The target is the archaeal prefoldin subunit beta: MVEDKEIELQSLQQQLQLLSLQKQQLKIQSEEIDHSLNEIEKAKGEMYRLVGPILIKSTKEEIVKDLNDRKSTIDARLQILEKQEDRIKKQITELRSKK

The starting binder is a nanobody, numbered sequentially along its chain: EVQLVESGGGLVQPGGSLRLSCAASGVTFDDYASGWFRQAPGKGREFVATHLIIDGKGRTNYADSVKGRFTISRDNAGNSVYLQMNSLRAEDTAVYYCLFLGPGPNPARGVVDYWGQGTQVTVSS

Predicted starting complex, target first:
């Protein structure tokens, strides 16, 4: 009984740690996209994107569209992940309290 | 297991309309996103629209190329997502893919992507 509760608590805490790591990785990706969007606003001259080993000429508009599309998906994932974290935190709180 | 089934594709003249549907089964998410991507021949898959649900509140996001012409929506049960496509143009010709994003059963995977098989939309005279 006590040992089973302690094992489940440890499992939930490990899950929370894994989600926190993934959240930080997504935040870093989101920040990198923001930086790229800022840099491209300042950019002048020809622009390129990398497709495998080949640089292909692209317009500013195409690159901005791709970055914004990718950013929108990352932001959705972060919000869903945060709700998943909240649910696990609530489970931990409930497990620690008297039934 | 999660399964997505798209429908509603077809051949339509420029200026016409189509309504795509995506029915999800095996998913019971409270907080999730659903959406549409498309892929034209010889090109990469590009974003069309998303509908994010957090705490029962929906937010939509559209690619600039479809704003004002396409509308994403869902049914009340939340198991189906729709894409109403109006004022269709030749450049809208693509295979349209349904996407669901939600928490996976394994915490190590975080948020999981579920994709449909695609439905062809052809806009031609």
């Amino acid at each position: 009984m006590v040992e089973d509760k302690e094992i489940e608590l440890q499992s939930l805490q490990q899950q929370l740690q894994l989600l926190s790591l993934q959240k930080q990785q997504l935040k870093i990706q989101s920040e990198e996209i923001d930086h790229s969007l800022n840099e491209i606003e300042k950019a002048k001259g020809e622009m390129y994107r990398l497709v495998g080993p080949i640089l292909i000429k692209s317009t500013k508009e195409e690159i901005v569209k791709d970055l914004n599309d990718r950013k929108s998906t990352i932001d959705a994932r972060l919000q869903i992940l945060e709700k998943q974290e909240d649910r696990i935190k609530k489970q931990i709180t409930e497990l620690r309290s008297k039934k | 297991e999660v399964q997505l089934v798209e429908s509603g594709g077809g051949l339509v003249q420029p200026g016409g309309s189509l309504r795509l549907s995506c029915a999800a089964s095996g998913v019971t998410f409270d907080d999730y996103a659903s959406g549409w991507f498309r892929q034209a021949p010889g090109k990469g898959r590009e974003f069309v629209a998303t509908h994010l649900i957090i705490d029962g509140k929906g937010r939509t996001n559209y690619a600039d190329s479809v704003k004002g012409r396409f509308t994403i929506s869902r049914d009340n049960a939340g198991n189906s997502v729709y894409l109403q496509m109006n004022s269709l143009r030749a450049e809208d010709t693509a295979v349209y893919y349904c996407l669901f994003l939600g928490p996976g059963p394994n915490p190590a995977r975080g948020v999981v992507d579920y994709w449909g098989q695609g439905t062809q939309v052809t806009v031609s005279s």

All the structures and effects described here are computational predictions, and none has been confirmed by experiment.

D30Y: predicted binding deteriorates relative to the starting design, which is our reference. Asp30, in CDR1, only grazes the target's Arg87, and the tyrosine mutant cannot be placed on the target with confidence. Even a distant carboxylate may benefit from that positive charge, whereas tyrosine is neutral and needs more room.

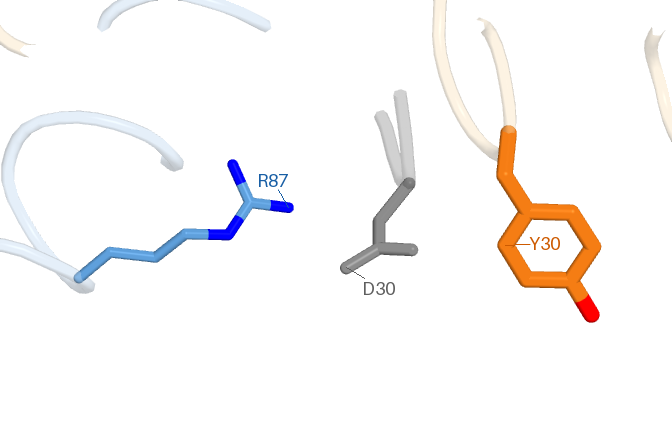
D30Y laid onto the earlier pose near Arg87, with the old side chain in gray, the new one in orange and the target in blue. In every panel, a dashed line is a polar contact in that particular model; only those that persist from model to model count as bonds in the text.

Once V111E is made, the binder is expected to grip the target far more loosely than the reference does. Val111, in CDR3, lies against the target's Arg77, Ile80 and Leu81, and the mutant has no reliable pose. A carboxylate is probably costly to bury among these largely aliphatic side chains.

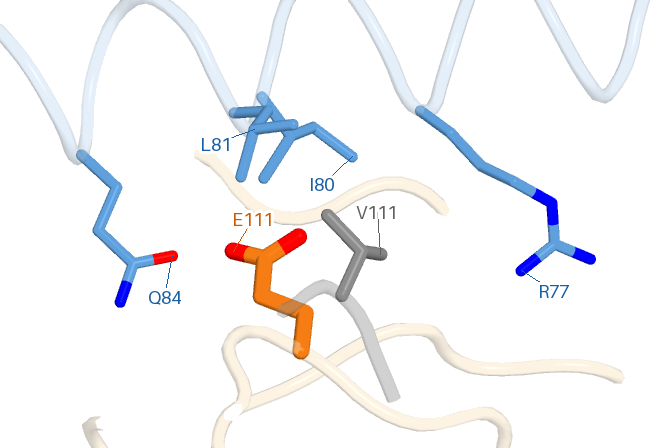
V111E laid onto the earlier pose, beside the target's Arg77, Ile80, Leu81 and Gln84.

In terms of predicted binding, A108T/D113E makes the binder much inferior to the reference. Within CDR3, Ala108 touches the target's Leu18 and makes a backbone hydrogen bond to Gln22, while Asp113 forms a salt bridge with Arg77. The mutant's placement is uncertain. Threonine's branch could crowd the first site, or glutamate's extra length could misalign the second, but we cannot separate the two.

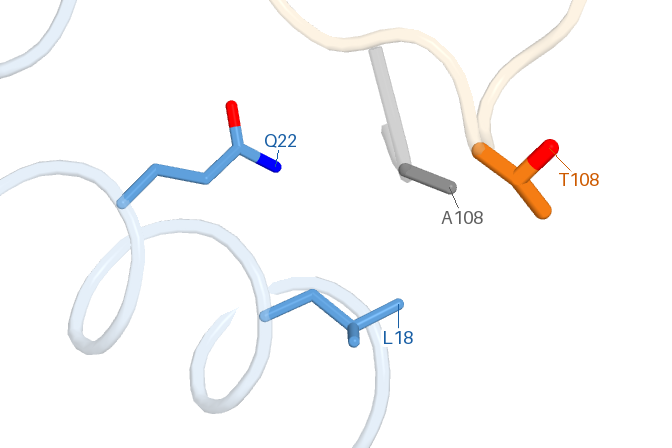
A108T laid onto the earlier pose, next to the target's Leu18 and Gln22.

For the D31E mutant, the modelled interface binds far worse. Asp31, in CDR1, rests against the target's Lys83 and pairs with Arg87, and with glutamate no convincing complex emerges. The charge is unchanged, so I infer that reach matters: one more methylene may carry the carboxylate past its best position.

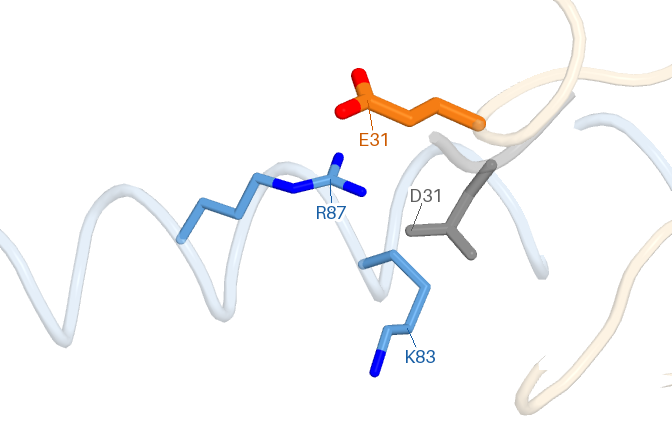
D31E laid onto the earlier pose, with the target's Lys83 and Arg87.

Y32L: computed binding falls sharply against the reference. Tyr32 makes only glancing contact with the target's Ile80, yet the leucine mutant finds no dependable pose. So slight a contact does not explain the loss, though the ring may help support CDR1.

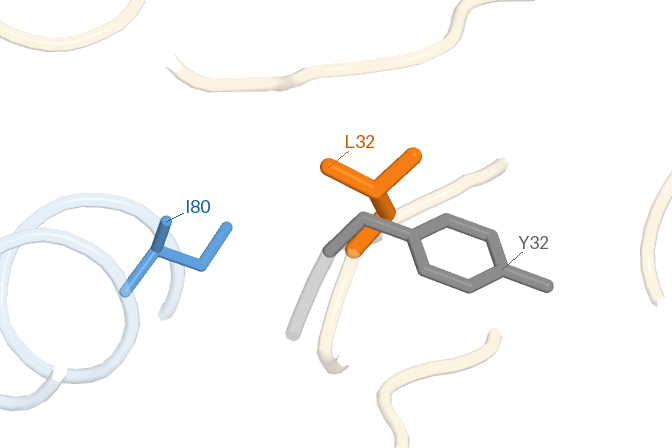
Y32L laid onto the earlier pose, near the target's Ile80.

With G110S/V111F in place, the predicted grip is much looser than the reference's. The backbone of Gly110 hydrogen-bonds to the target's Gln22, and Val111 sits on Arg77, Ile80 and Leu81. The mutant cannot be docked with any assurance. Serine may restrict a turn that needs glycine, or phenylalanine may be too large for the valine's site; either could be responsible.

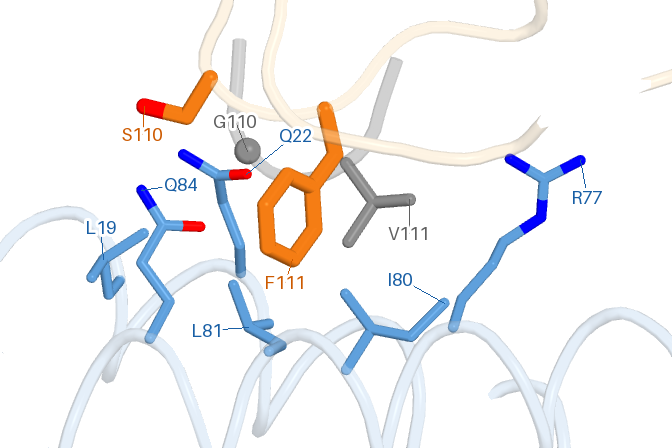
G110S/V111F laid onto the earlier pose, among the target's Leu19, Gln22, Arg77, Ile80, Leu81 and Gln84.

As far as predicted binding goes, S34M/P103A is superior to the reference. Position 34, in CDR1, has no persistent target contact as serine or methionine. In CDR3, Pro103 touches the target's Ile80 and Gln84, and alanine keeps only Gln84, so the contacts do not account for the gain. Methionine might pack better within the nanobody, or alanine might let the loop relax. Both mutations pass into the new reference.

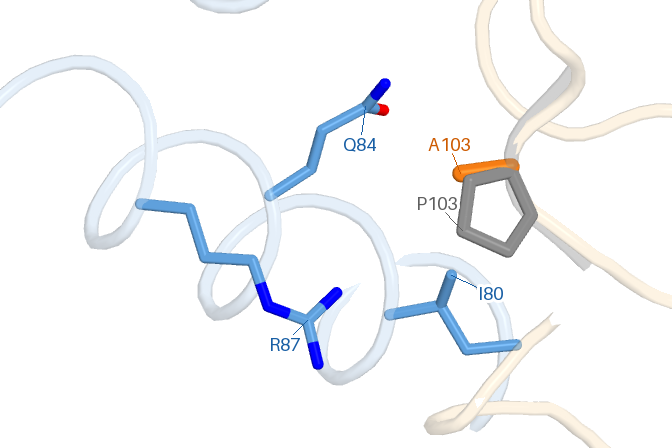
P103A beside the target's Ile80, Gln84 and Arg87.

The L52I/D113L mutant has an interface that is predicted to bind far worse. Leu52, in CDR2, nestles against the target's Ala76, Gln79 and Ile80, and Asp113 pairs with Arg77. No trustworthy pose remains. Isoleucine moves the branch closer to the backbone and leucine at 113 cannot form a salt bridge, so both are plausible culprits.

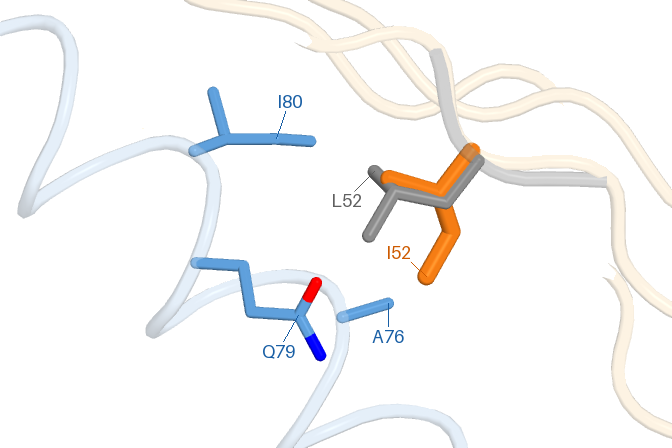
L52I at the target's Ala76, Gln79 and Ile80.

P107M: predicted binding holds about steady. Pro107, in CDR3, lies against the target's Gln15, which methionine merely brushes. That contact seems to contribute little, and the reference keeps its proline.

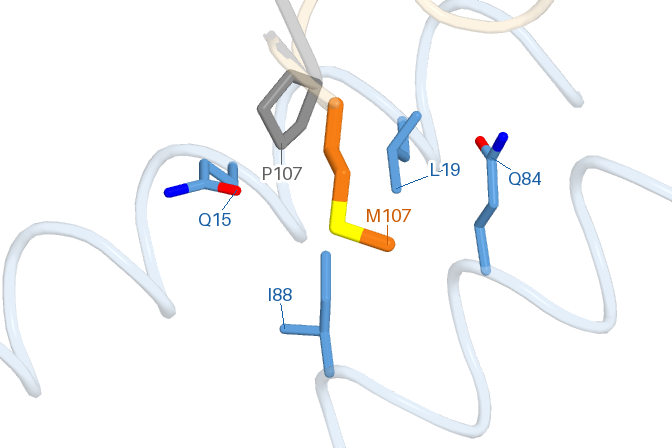
P107M with the target's Gln15, Leu19, Gln84 and Ile88.

When V111E is made again, now on the S34M/P103A background, the modelled grip is far looser than the reference's. This time there is a pose to inspect. Glu111 still lies along the target's Arg77 and forms a salt bridge with it, but gives up the valine's contacts with Ile80 and Leu81. Elsewhere, the binder's Arg59 gains a hydrogen bond to Gln79, while Leu52 loses Ala76 and Ala103 loses Gln84. The new polar interactions apparently cannot repay the lost packing.

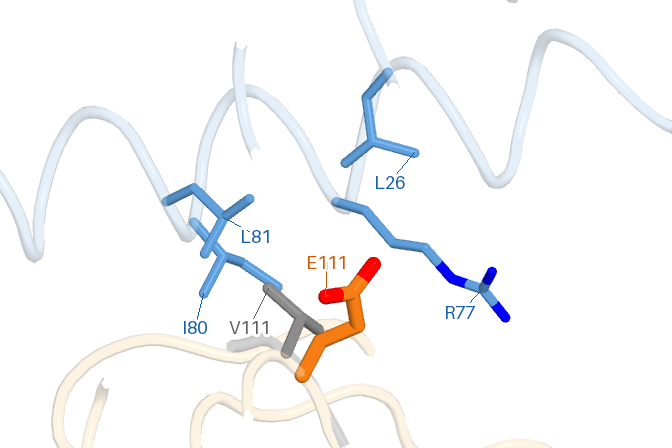
V111E among the target's Leu26, Arg77, Ile80 and Leu81.

In predicted binding, D55V/D113S leaves the binder well below the reference. Asp55, in CDR2, pairs with the target's Lys83, as Asp113 does with Arg77. Neither replacement is charged, and the mutant's position on the target is unresolved. Losing these salt bridges is the likely cause, although their shares are unknown.

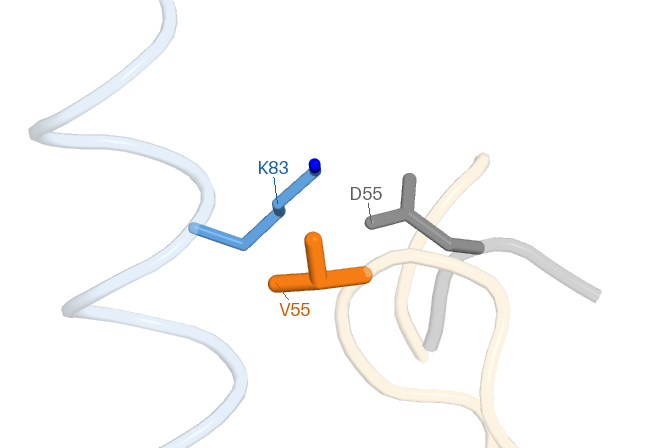
D55V laid onto the earlier pose, facing the target's Lys83.

For the I53T mutant, the computed interface binds better. Neither isoleucine nor threonine at this CDR2 position makes lasting contact with the target. Around it, the binder's Arg59 picks up the hydrogen bond to Gln79, Arg109 gains a backbone hydrogen bond to Gln22, and Ala103 lets go of Gln84. I read this as an indirect effect, with the smaller, more polar residue perhaps letting the loops settle differently. This mutant becomes the reference.

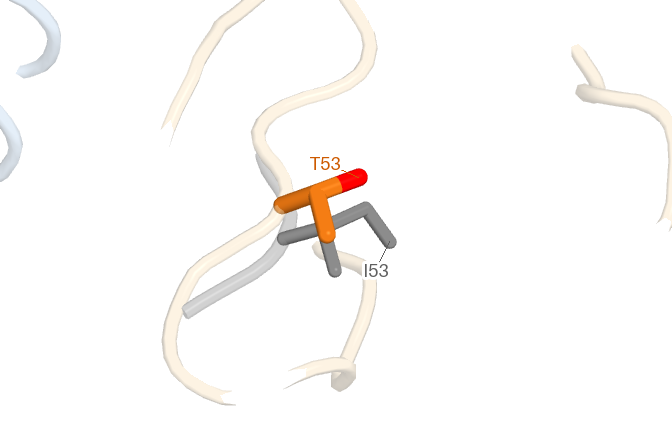
I53T, with no target residue close enough to be drawn.

R59Q: expected binding stays roughly level with the reference. Arg59, in CDR2, hydrogen-bonds to the target's Gln79, and glutamine does the same. The site seems to need no positive charge for that bond. With nothing gained, arginine stays.

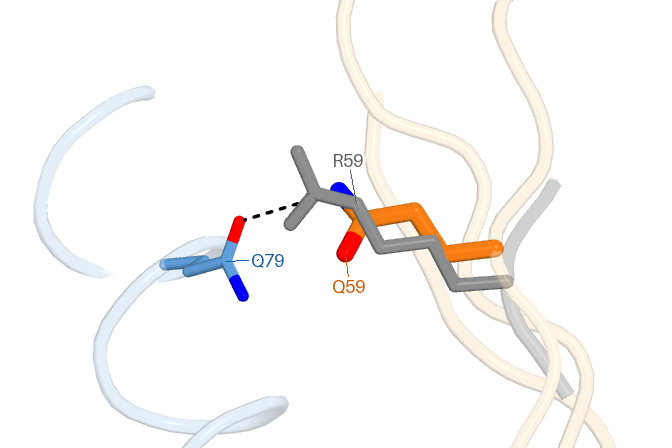
R59Q opposite the target's Gln79.

Once L52P is made, the binder is predicted to hold the target far more loosely than the reference does. Leu52 covers the target's Ala76, Gln79 and Ile80, while the proline mutant yields no credible pose. Proline lacks leucine's reach and constrains the backbone, so it probably disturbs both the packing and the shape of CDR2.

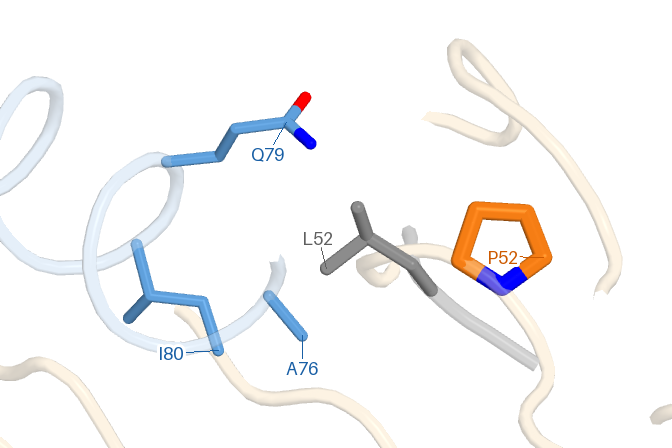
L52P laid onto the earlier pose, at the target's Ala76, Gln79 and Ile80.

For predicted binding, F29S makes the binder superior to the reference. Phe29, in CDR1, has no consistent target contact, whereas serine hydrogen-bonds to the target's Arg87. A small hydroxyl suits a guanidinium group, and giving Arg87 another partner alongside the binder's Asp31 plausibly explains the gain. Ser29 joins the reference.

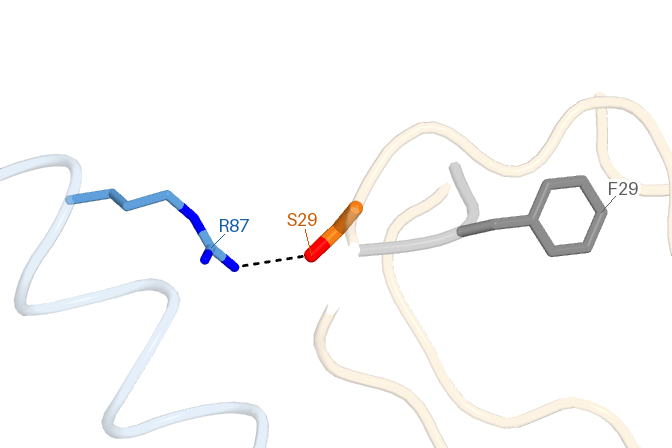
F29S beside the target's Arg87.

With I54L/L101V, the modelled interface binds worse. In CDR2, Ile54 touches the target's Gln79, Ile80 and Lys83, and leucine loses Lys83. In CDR3, Leu101 lies on Thr73 and Arg77, and valine trades Thr73 for Ile80. The binder's Asp55 now packs against Lys83, but Glu46 loses its salt bridge to Lys65 and Gly110 its backbone hydrogen bond to Gln84. These changes in shape seem to shift the whole fit, though neither mutation can be singled out.

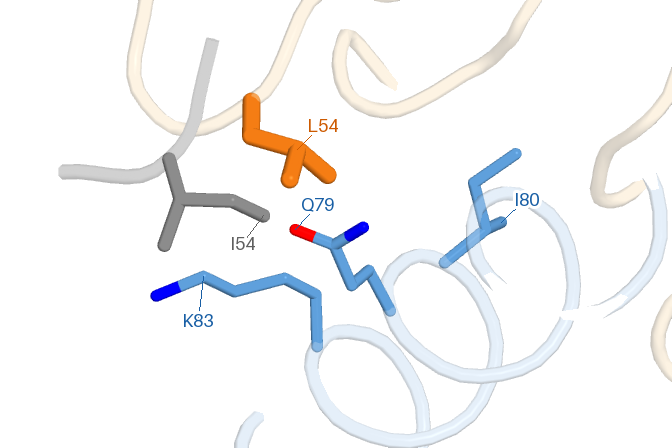
I54L against the target's Gln79, Ile80 and Lys83.

A33V: predicted binding drops far below the reference. Alanine and valine at this CDR1 position both just skim the target's Ala76 and Ile80. The binder's Asn61 gains a hydrogen bond to Ser72, but Phe37 comes off Thr73, Phe47 off Ser72 and Leu52 off Ala76. The added methyl groups may act as a wedge, holding the neighbouring side chains away from the target helix.

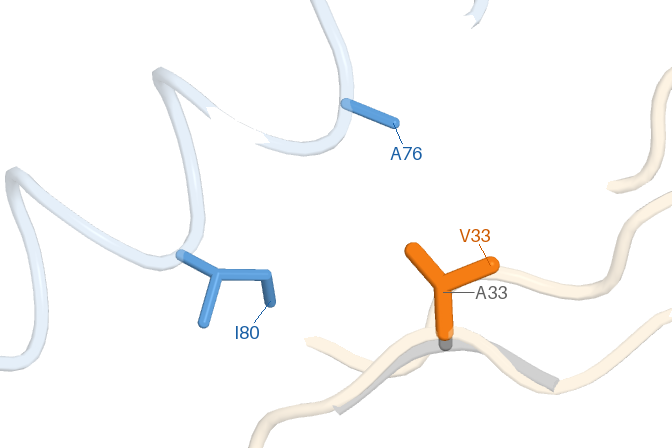
A33V near the target's Ala76 and Ile80, with the earlier binder laid onto the new pose.

The best design overall is F29S/S34M/I53T/P103A, predicted to bind far better than the starting nanobody, with moderate confidence in its interface: EVQLVESGGGLVQPGGSLRLSCAASGVTSDDYAMGWFRQAPGKGREFVATHLTIDGKGRTNYADSVKGRFTISRDNAGNSVYLQMNSLRAEDTAVYYCLFLGAGPNPARGVVDYWGQGTQVTVSS

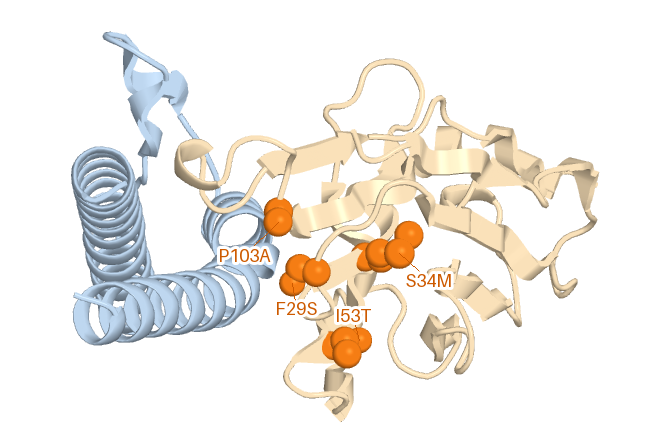
The final complex, with the target in pale blue, the binder in pale orange and the mutated side chains as orange spheres.

What the predictions favor against this target is a close, nonpolar fit along the helix from Asp69 to Leu81. The binder's Leu52 and Ile54 gather around Gln79 and Ile80, and Val111 covers Arg77, Ile80 and Leu81. Leu101 and the framework residues Phe37 and Phe47 extend the packing toward Thr73, Ser72 and Asp69. Single mutations support leucine at 52, an uncharged residue such as valine at 111, alanine at 33 and tyrosine at 32.

Around that patch, the target's basic residues are met by carboxylates: Asp31 with Arg87, Asp55 with Lys83, Asp113 with Arg77 and Glu46 with Lys65. The case for a short side chain is clearest at 31; positions 55 and 113 are changed only in combination, and 46 is untested. Arg87 also appears to favor serine at 29 and a retained Asp30, while Gln79 accepts arginine or glutamine at 59.

The models leave room for change at positions with little or no starting contact, such as 29 and 53, though 32 and 33 show that such positions are not always free. They argue against burying charge at 111, putting proline at 52, adding bulk at 33, lengthening Asp31, or giving up close packing to gain a polar bond.